# Shaping an antibody Fv against a Pseudomonas helix-turn-helix protein

A glycine, with no side chain to cover its backbone, lies in a short loop at the heart of this binding site, with helices on either side. The target is a helix-turn-helix domain-containing protein from Pseudomonas, and the binder is an antibody Fv. All structures and changes in binding described here come from calculation, with none measured.

Target sequence: MSKIGNRLREERTRLGMTQGSFAIAGGVQANAQGKYERGERSPNALYLVQLLTLGVDTFYVVTGSRTTPRLSDNQISEQNFLQRLSILSEREKKAVLNLMKCVTKER

Starting Fv: VH: QVQLQESGAELVRPGASVKLSCKASGYTSSAAVFNWVKQRPGQGLEWIGNIVPLIDDANYNQKFKDKATLTVDKSSNTAYIQLSSPTSEDSAVYYCTRKHGDDEYWGQGTTLTVSA VL: DIQLTQSPALMSASPGEKVTMTCSASSSIYDIYWYQQKPRSSPKPWIYLTSNLASGVPARFSGSGSGTSYSLTISSMEAEDAATYYCQQRDDGPFTFGGGTKLELK

A model of the two together, with the target as the first chain:
């Protein structure tokens, strides 16, 4: 929980955006972003999907792993992805699966 | 390659509104943030505010809220800053920056001189 | 607003010397961003998220810190490192900058 909040803050500040801008993009109240970043409240999958349009690496936010694999890593990246999933809680796995469903539907 | 084309140097009379522009070219994505930064001669950097075009959201340093208005024209990928009622305190270099993912780009700066 | 105080305002170093400059925040923040600016040039991103070097930044640079105390270190001064360095916080708007540390070649 706090690790997700920390990574969310990292992405926000790296992108140079205010908490208010993230709240608008994620469709939440202005004070909710601060609660997410402090780990006092968990963001849901809809919020995370909407942040993709800002260029947020939501896979990193949820999992701690970046989504930019090297070409040489593509051959084994699916195994590495499954291994990283194995360390997630069931709630974290559900969040990742919901994110994947939303992204792949649009394709 | 990403490039920011800023409007040229401006000399204005006190009270005459001025609008500076910053056009982004060579970019592939609209998911970006434009920031505006002020630097007076021989002084440090001061954040004026930013604008997020995708959600049409402008955020201001309170110090500049009554001085600066930030807008964007998404079709031309151009950000603007309008300075109202300029005084000599507004004479400075104004930098436009653009952030997207890990990339952060700064313009050359636009010099604004407000005549006495 | 979160105020950033950089120290020293002005310093000199000879080639090969270790250089350390600091950025202190008026309240606890999570990360700092550093910029390098040379005369008649725009600032360049230098260090992001406290300790990560921006693209093209030499490995002799490092960043560290937490809470209210942050630093930028050059392990061995080189002539091209002479510049003014600014820290910035993005924890809470406005995204304030420090006053800068001017580093000169001795």
């Amino acid at each position: 929980m706090s690790k997700i909040g920390n990574r969310l803050r990292e992405e926000r500040t790296r992108l140079g955006m205010t908490q208010g801008s993230f709240a608008i993009a994620g469709g939440v109240q202005a004070n909710a972003q601060g609660k997410y970043e402090r780990g006092e409240r968990s963001p849901n999958a809809l919020y995370l999907v909407q942040l993709l349009t800002l260029g947020v690496d939501t896979f990193y936010v949820v999992t701690g792993s970046r989504t930019t694999p090297r070409l040489s890593d593509n051959q084994i990246s699916e195994q590495n992805f499954l291994q990283r999933l194995s360390i997630l809680s069931e709630r974290e796995k559900k969040a990742v699966l919901n994110l994947m469903k939303c992204v792949t539907k649009e394709r | 390659q990403v490039q920011l084309q800023e409007s040229g140097a401006e000399l204005v009379r006190p009270g005459a509104s001025v609008k500076l522009s910053c056009k982004a070219s060579g970019y592939t994505s609209s998911a970006a943030v434009f920031n505006w930064v002020k630097q007076r001669p021989g002084q440090g950097l001061e954040w004026i505010g930013n604008i997020v075009p995708l959600i049409d959201d402008a955020n201001y340093n309170q110090k500049f809220k009554d001085k600066a208005t930030l807008t964007v024209d998404k079709s031309s990928n151009t950000a603007y800053i309008q300075l109202s009622s300029p005084t000599s305190e507004d004479s400075a270099v104004y930098y436009c920056t653009r952030k997207h993912g890990d990339d952060e780009y700064w313009g050359q700066g636009t010099t604004l001189t407000v005549s006495a | 607003d979160i105020q950033l105080t950089q120290s020293p305002a002005l310093m000199s170093a000879s080639p090969g010397e270790k250089v350390t400059m600091t950025c202190s925040a008026s309240s606890s923040i999570y990360d700092i961003y550093w910029y390098q600016q040379k005369p008649r040039s725009s600032p360049k991103p230098w260090i992001y998220l406290t300790s990560n070097l921006a693209s093209g930044v030499p490995a002799r640079f490092s960043g560290s810190g937490s809470g209210t105390s942050y630093s930028l270190t050059i392990s061995s001064m080189e002539a091209e490192d002479a510049a003014t360095y600014y820290c910035q916080q993005r924890d809470d708007g406005p995204f304030t900058f420090g006053g800068g540390t001017k580093l000169e070649l001795k």

Binder residues are marked VH or VL and numbered sequentially along each chain. Each design is built on the running best and compared with it.

## 1. VH Asp102Gly and VL Arg90Lys

What happens when both third CDR loops change together? VH Asp102 forms a salt bridge with target Arg14. VL Arg90 rests on target Thr13, hydrogen bonding to that residue's backbone and, through its own backbone, to target Arg12.

Prediction: The modelled interaction gets weaker, and no reliable pose emerges. Glycine cannot form the salt bridge, and lysine lacks arginine's broad hydrogen-bonding head, so either substitution could be responsible.

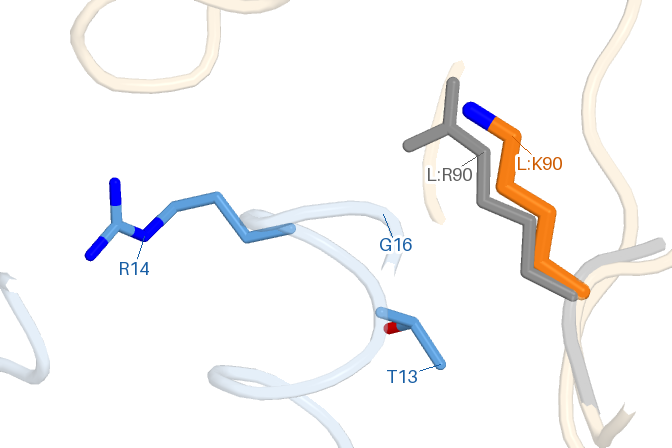
VL Arg90Lys near target Thr13, Arg14 and Gly16, with the old side chain gray, the new one orange and the target's residues blue. Dashes in these pictures mark polar contacts in a single prediction; the text counts only contacts that most of the models share.

## 2. VH Val52Phe

Is there room for an aromatic ring at this CDR-H2 position? VH Val52 lies against Met17 in the target's loop.

Prediction: A large loss is predicted, and the Fv cannot be placed with confidence. Phenylalanine often pairs well with methionine, but here it is probably too bulky for the space valine occupies.

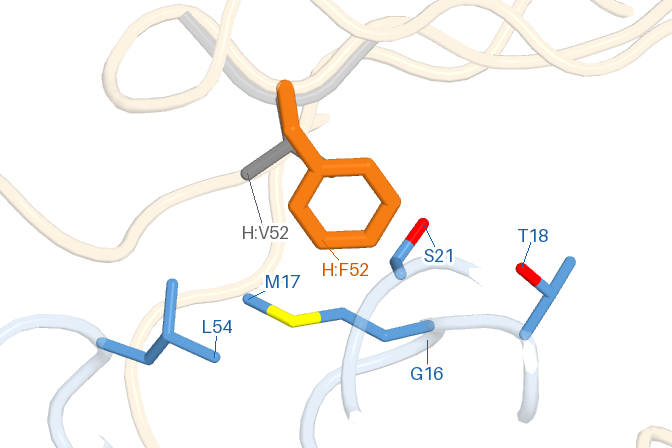
VH Val52Phe laid onto the earlier design's pose, near target Gly16, Met17, Thr18, Ser21 and Leu54.

## 3. VH Asn59Asp and VL Tyr30Phe

How does the interface respond to an added charge and a removed hydroxyl? VH Asn59, in CDR-H2, hydrogen bonds to target Thr18 and Ser21. VL Tyr30, in CDR-L1, leans on target Arg9.

Prediction: Modelled binding is about the same, and the running best stands. Both new residues keep the old contacts, while VH Lys99 adds one with target Arg14. Aspartate can accept hydrogen bonds from hydroxyls much as asparagine does, and the tyrosine hydroxyl appears dispensable.

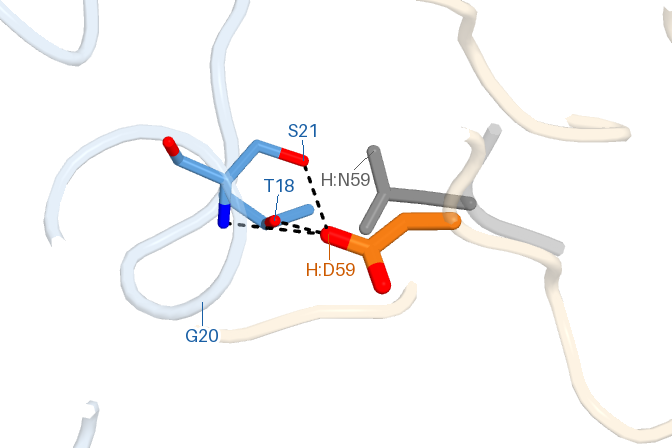
VH Asn59Asp beside target Thr18, Gly20 and Ser21.

## 4. VL Phe95Val

What does a smaller hydrophobic side chain do here in CDR-L3? VL Phe95 lies across target Gly16, Met17 and Thr18.

Prediction: The calculation strongly disfavors it and finds no dependable pose. A glycine lets a flat ring come close to the backbone, and valine is probably too short to cover that surface.

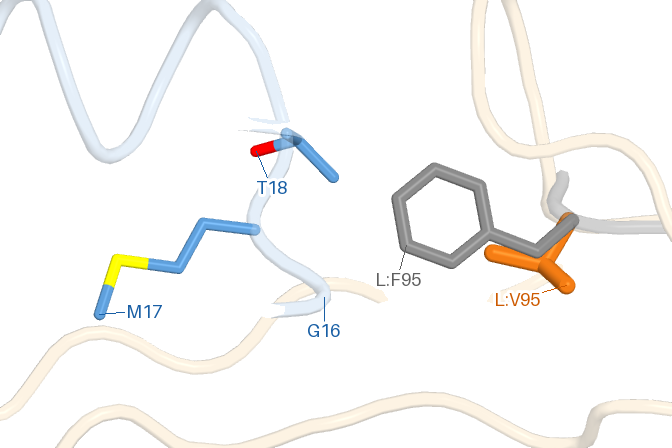
VL Phe95Val laid onto the earlier design's pose, with target Gly16, Met17 and Thr18.

## 5. VH Val33His

How does a polar ring fare in CDR-H1? VH Val33 makes a hydrophobic contact with target Met17.

Prediction: This is expected to hurt badly, and the binding geometry becomes uncertain. Histidine may crowd the methionine or bury its nitrogens without hydrogen-bond partners.

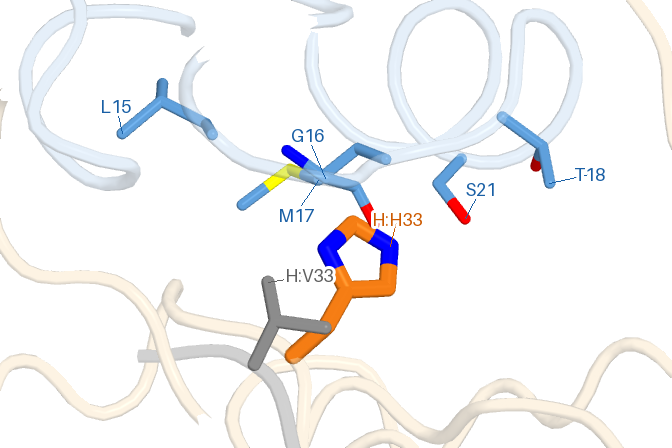
VH Val33His laid onto the earlier design's pose, near target Leu15, Gly16, Met17, Thr18 and Ser21.

## 6. VL Phe95Ser

What if a small polar residue faces the target's loop? The ring of VL Phe95 covers target Gly16 through Thr18.

Prediction: The modelled interaction gets much weaker, with no trustworthy pose. Serine and valine differ in polarity yet fare alike, which suggests that the missing broad ring is the problem.

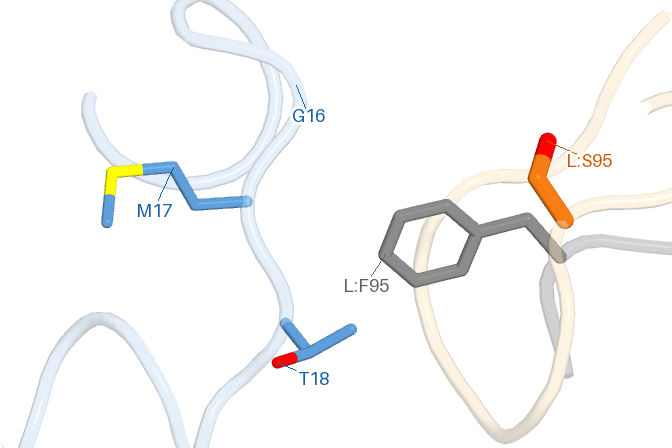
VL Phe95Ser with target Gly16, Met17 and Thr18.

## 7. VH Val52Met and VH Leu54Ser

What follows from lengthening one CDR-H2 side chain and shortening another? VH Val52 touches target Met17, and VH Leu54 touches target Thr53.

Prediction: The pair brings a large predicted loss and leaves the pose unresolved. Methionine, like phenylalanine, may be too big for VH position 52, although serine's loss of hydrophobic surface could also contribute.

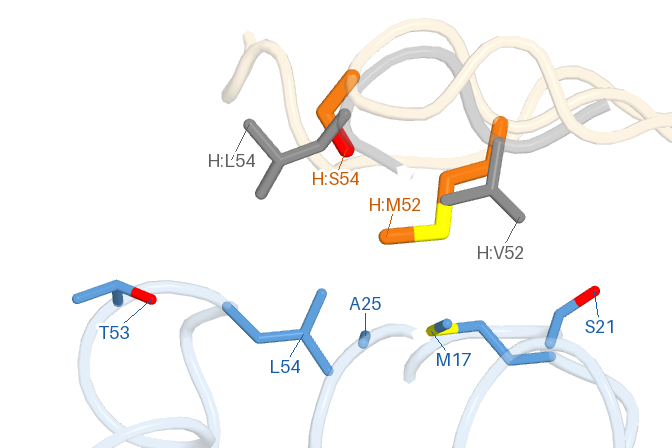
VH Val52Met and VH Leu54Ser near target Met17, Ser21, Ala25, Thr53 and Leu54.

## 8. VL Arg90Gln

How does a neutral amide compare with arginine in CDR-L3? VL Arg90 hydrogen bonds to target Arg12 and Thr13 at the end of a helix.

Prediction: Glutamine is disfavored by the calculation. It only grazes target Arg12, Thr13 and Gly16. VH Lys99 gains a hydrogen bond to the target Thr13 backbone, but VH Gly101 and Asp102 lose their bonds to target Arg14, and VH Val33 leaves target Met17. Arginine's reach may help seat both chains.

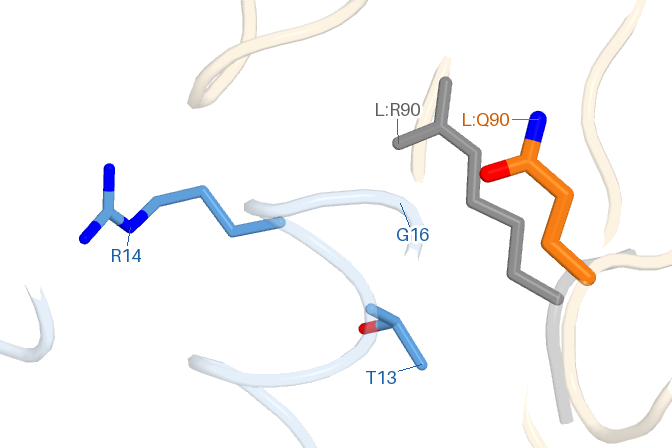
VL Arg90Gln with target Thr13, Arg14 and Gly16.

## 9. VL Arg90Glu

What does reversing the charge do? VL Arg90 hydrogen bonds to the backbone of target Thr13, which sits between target Arg12 and Arg14.

Prediction: A loss is predicted, and no clear pose is found. The neighbouring arginines might seem to invite an acid, but the side chain's likely partner is a backbone carbonyl, which needs a donor that glutamate cannot supply.

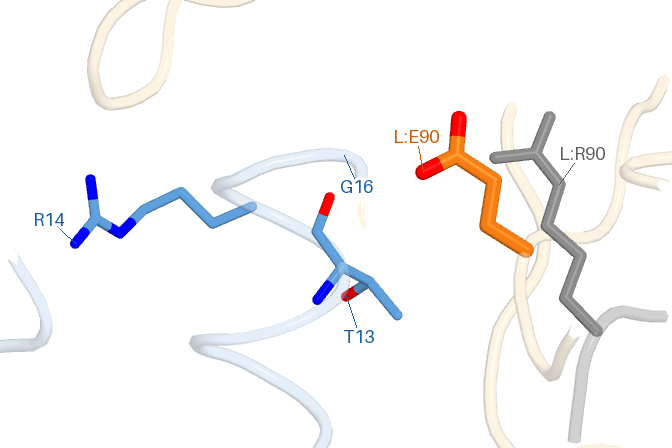
VL Arg90Glu near target Thr13, Arg14 and Gly16.

## 10. VH Lys99Met

What if a long CDR-H3 side chain loses its charge? VH Lys99 lies along target Leu15 and Gly16.

Prediction: The modelled interaction gets stronger, and this becomes the running best. VH Met99 nestles against target Arg14 and Leu15. Lysine had no salt bridge to the target, so methionine probably supplies similar packing without the cost of holding a positive charge beside a leucine and an arginine.

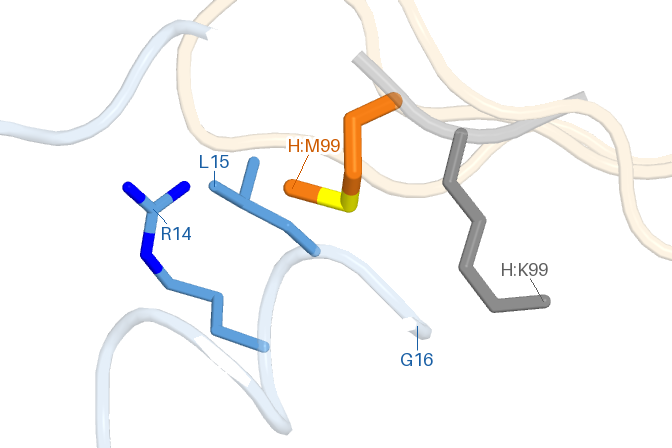
VH Lys99Met beside target Arg14, Leu15 and Gly16.

## 11. VH Ile55Leu

Does the branching of this CDR-H2 side chain matter? VH Ile55 sits on a helix, against target Ser21, Ile24 and Ala25.

Prediction: The calculation sees little difference, so isoleucine stays. Leucine keeps target Ile24 and Ala25 but lets go of Ser21. This patch seems to accept either shape of hydrocarbon.

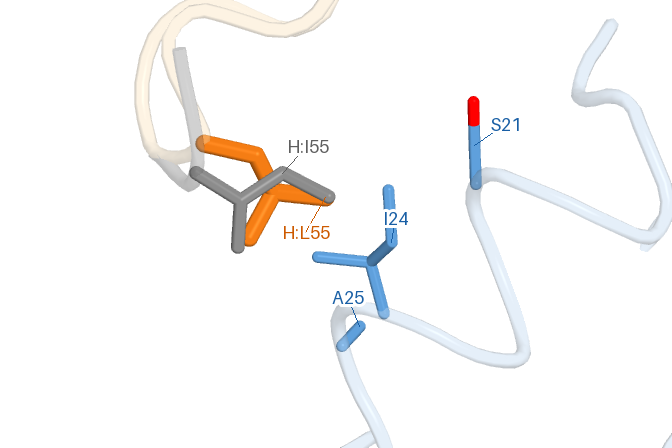
VH Ile55Leu against target Ser21, Ile24 and Ala25.

## 12. VH Leu54Ala and VL Gly93Asp

What comes of trimming CDR-H2 while adding a side chain to CDR-L3? VH Leu54 now contacts target Thr53 and Leu54, whereas VL Gly93 has no consistent contact with the target.

Prediction: Together they give a predicted gain, and both enter the running best. VH Ala54 only brushes its former partners, while VL Asp93 settles against target Thr18. The new contact may help, as may replacing a flexible glycine, but the share of each substitution is unknown.

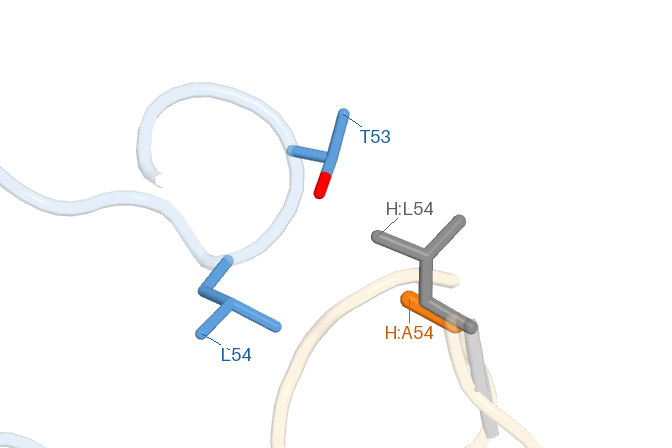
VH Leu54Ala beside target Thr53 and Leu54.

## 13. VL Asp93Glu

What does lengthening this acid do? VL Asp93 rests against target Thr18.

Prediction: Expected binding is essentially unchanged, and aspartate is retained. Glutamate also reaches target Thr18, though VH Val52 loses touch with target Met17. The exact length of the acid appears to matter little.

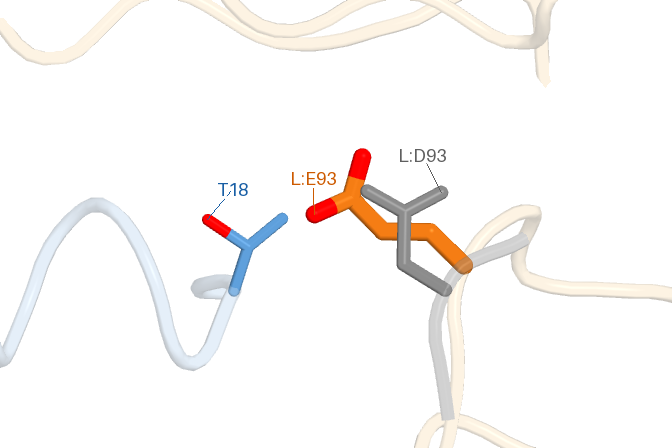
VL Asp93Glu next to target Thr18.

## 14. VL Arg90Gln

How does glutamine behave in the current background? VL Arg90 keeps its contacts with target Arg12 and Thr13, and now also hydrogen bonds to the target Arg14 backbone.

Prediction: The calculation disfavors it heavily, this time without a convincing pose. The intervening substitutions do not seem to compensate for arginine's reach. VH Lys99, which bonded to target Thr13 in design 8, is also gone, and that may deepen the loss.

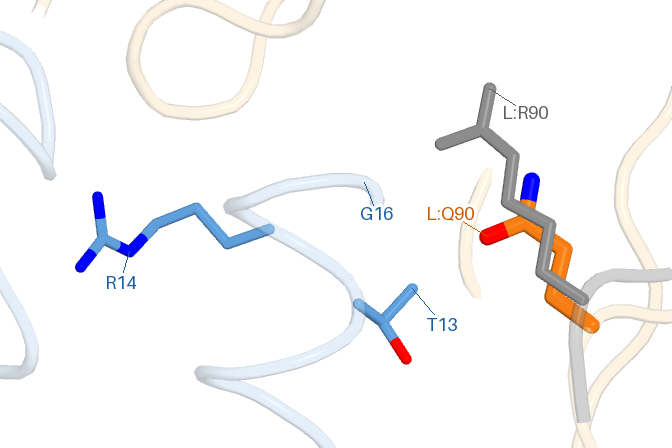
VL Arg90Gln near target Thr13, Arg14 and Gly16.

## 15. VL Asp91Thr and VL Asp93Thr

What happens when two CDR-L3 acids become threonines? The backbone of VL Asp91 hydrogen bonds to target Arg12, and VL Asp93 contacts target Thr18.

Prediction: A large loss is expected. VL Thr91 makes no lasting contact, VL Thr93 hardly reaches target Thr18, and the backbone of VL Arg90 loses its bond to target Arg12. Branched threonines may reshape the loop, and negative charge is lost near an arginine-rich helix. Neither substitution can be singled out.

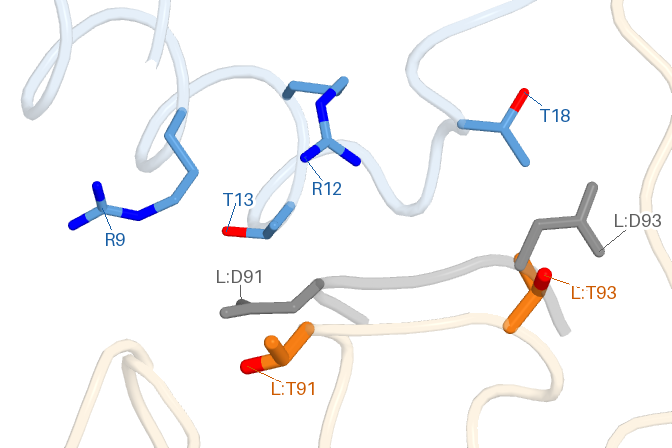
VL Asp91Thr and VL Asp93Thr with target Arg9, Arg12, Thr13 and Thr18.

## 16. VH Asn50Thr

What is the effect of exchanging an amide for a hydroxyl in CDR-H2? VH Asn50 hydrogen bonds to the backbone of target Gly16.

Prediction: The modelled interaction weakens sharply. Threonine is left just skimming target Gly16, probably too short to make the bond. Framework residue VH Trp47 gains contact with target Thr18, but VH Asn59 stops packing there and VH Ile55 slips off target Ser21.

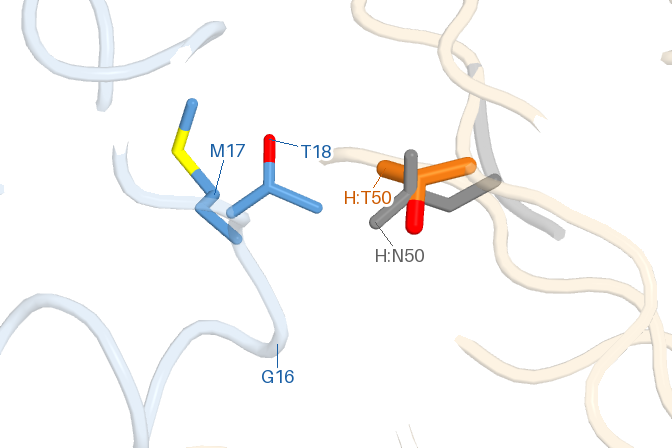
VH Asn50Thr near target Gly16, Met17 and Thr18.

## 17. VL Tyr30Asn

What if a small amide replaces the CDR-L1 ring? VL Tyr30 presses against target Arg9.

Prediction: The substitution is expected to help and joins the running best. VL Asn30 still touches target Arg9 and now hydrogen bonds to it, while VL Asp91 gains packing and a salt bridge with the same arginine. VH Asn59 regains its hydrogen bond to target Thr18, and VH Val52 loses target Met17. Removing the ring, which phenylalanine kept, probably lets the arginine reach polar partners.

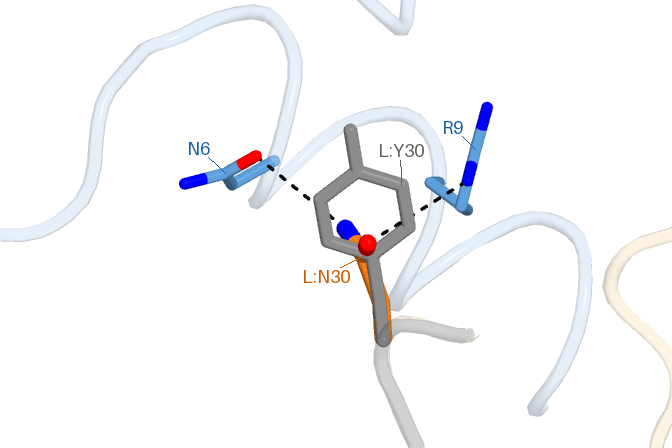
VL Tyr30Asn with target Asn6 and Arg9, the old binder laid onto the new pose.

## 18. VL Arg90Thr

How does a short hydroxyl side chain fare at this CDR-L3 position? VL Arg90 lies on target Thr13 and hydrogen bonds to it and to target Arg12.

Prediction: The result is a large predicted loss with no well-defined pose. Like the other replacements tried here, threonine lacks the long reach and guanidinium group that appear to suit this stretch of target backbone.

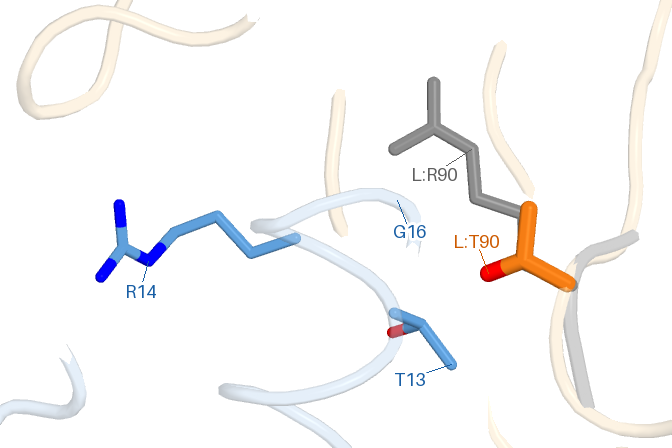
VL Arg90Thr laid onto the earlier design's pose, near target Thr13, Arg14 and Gly16.

## Which design comes out best?

Design 17 does, carrying VH Leu54Ala, VH Lys99Met, VL Tyr30Asn and VL Gly93Asp. Its modelled interface is confident, and its predicted binding is far stronger than that of the starting Fv.

Final Fv: VH: QVQLQESGAELVRPGASVKLSCKASGYTSSAAVFNWVKQRPGQGLEWIGNIVPAIDDANYNQKFKDKATLTVDKSSNTAYIQLSSPTSEDSAVYYCTRMHGDDEYWGQGTTLTVSA VL: DIQLTQSPALMSASPGEKVTMTCSASSSINDIYWYQQKPRSSPKPWIYLTSNLASGVPARFSGSGSGTSYSLTISSMEAEDAATYYCQQRDDDPFTFGGGTKLELK

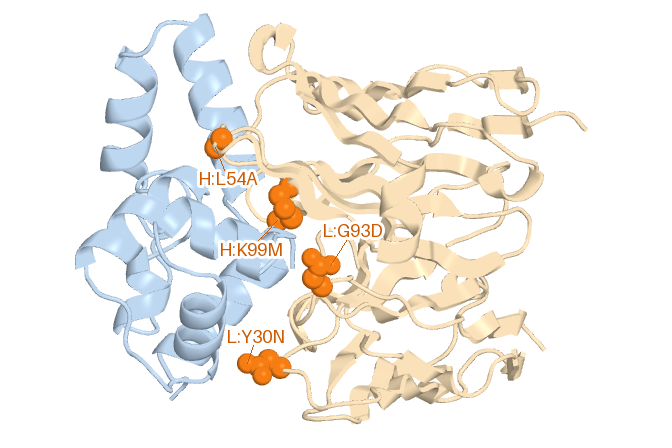
The whole final complex, with the target pale blue, the binder pale orange and side chains that differ from the start as orange spheres.

## What does this target want from a binder?

At the target's Gly16 to Thr18 loop, the predictions favor a broad ring at VL Phe95, an amide that reaches the backbone at VH Asn50, and compact valines at VH positions 33 and 52. Bulkier residues near target Met17 are disfavored, even though VH Val52 no longer contacts it in the final model.

Along the helix from target Arg9 to Leu15, they favor VL Arg90 for backbone hydrogen bonding, VL Asn30 and Asp91 as polar partners for target Arg9, and uncharged VH Met99 against target Leu15. The final model also has a salt bridge from VH Asp102 to target Arg14, and hydrogen bonds from VL Tyr33 to target Thr13 and Arg14, though neither binder residue is tested alone. VL Asp31 sits near the like charge of target Glu10, with unknown effect.

The calculations allow isoleucine or leucine at VH position 55 and either acid at VL position 93. They advise against replacing VL Arg90, shrinking VL Phe95 or VH Asn50, crowding target Met17, or exchanging VL Asp91 and Asp93 together for threonines.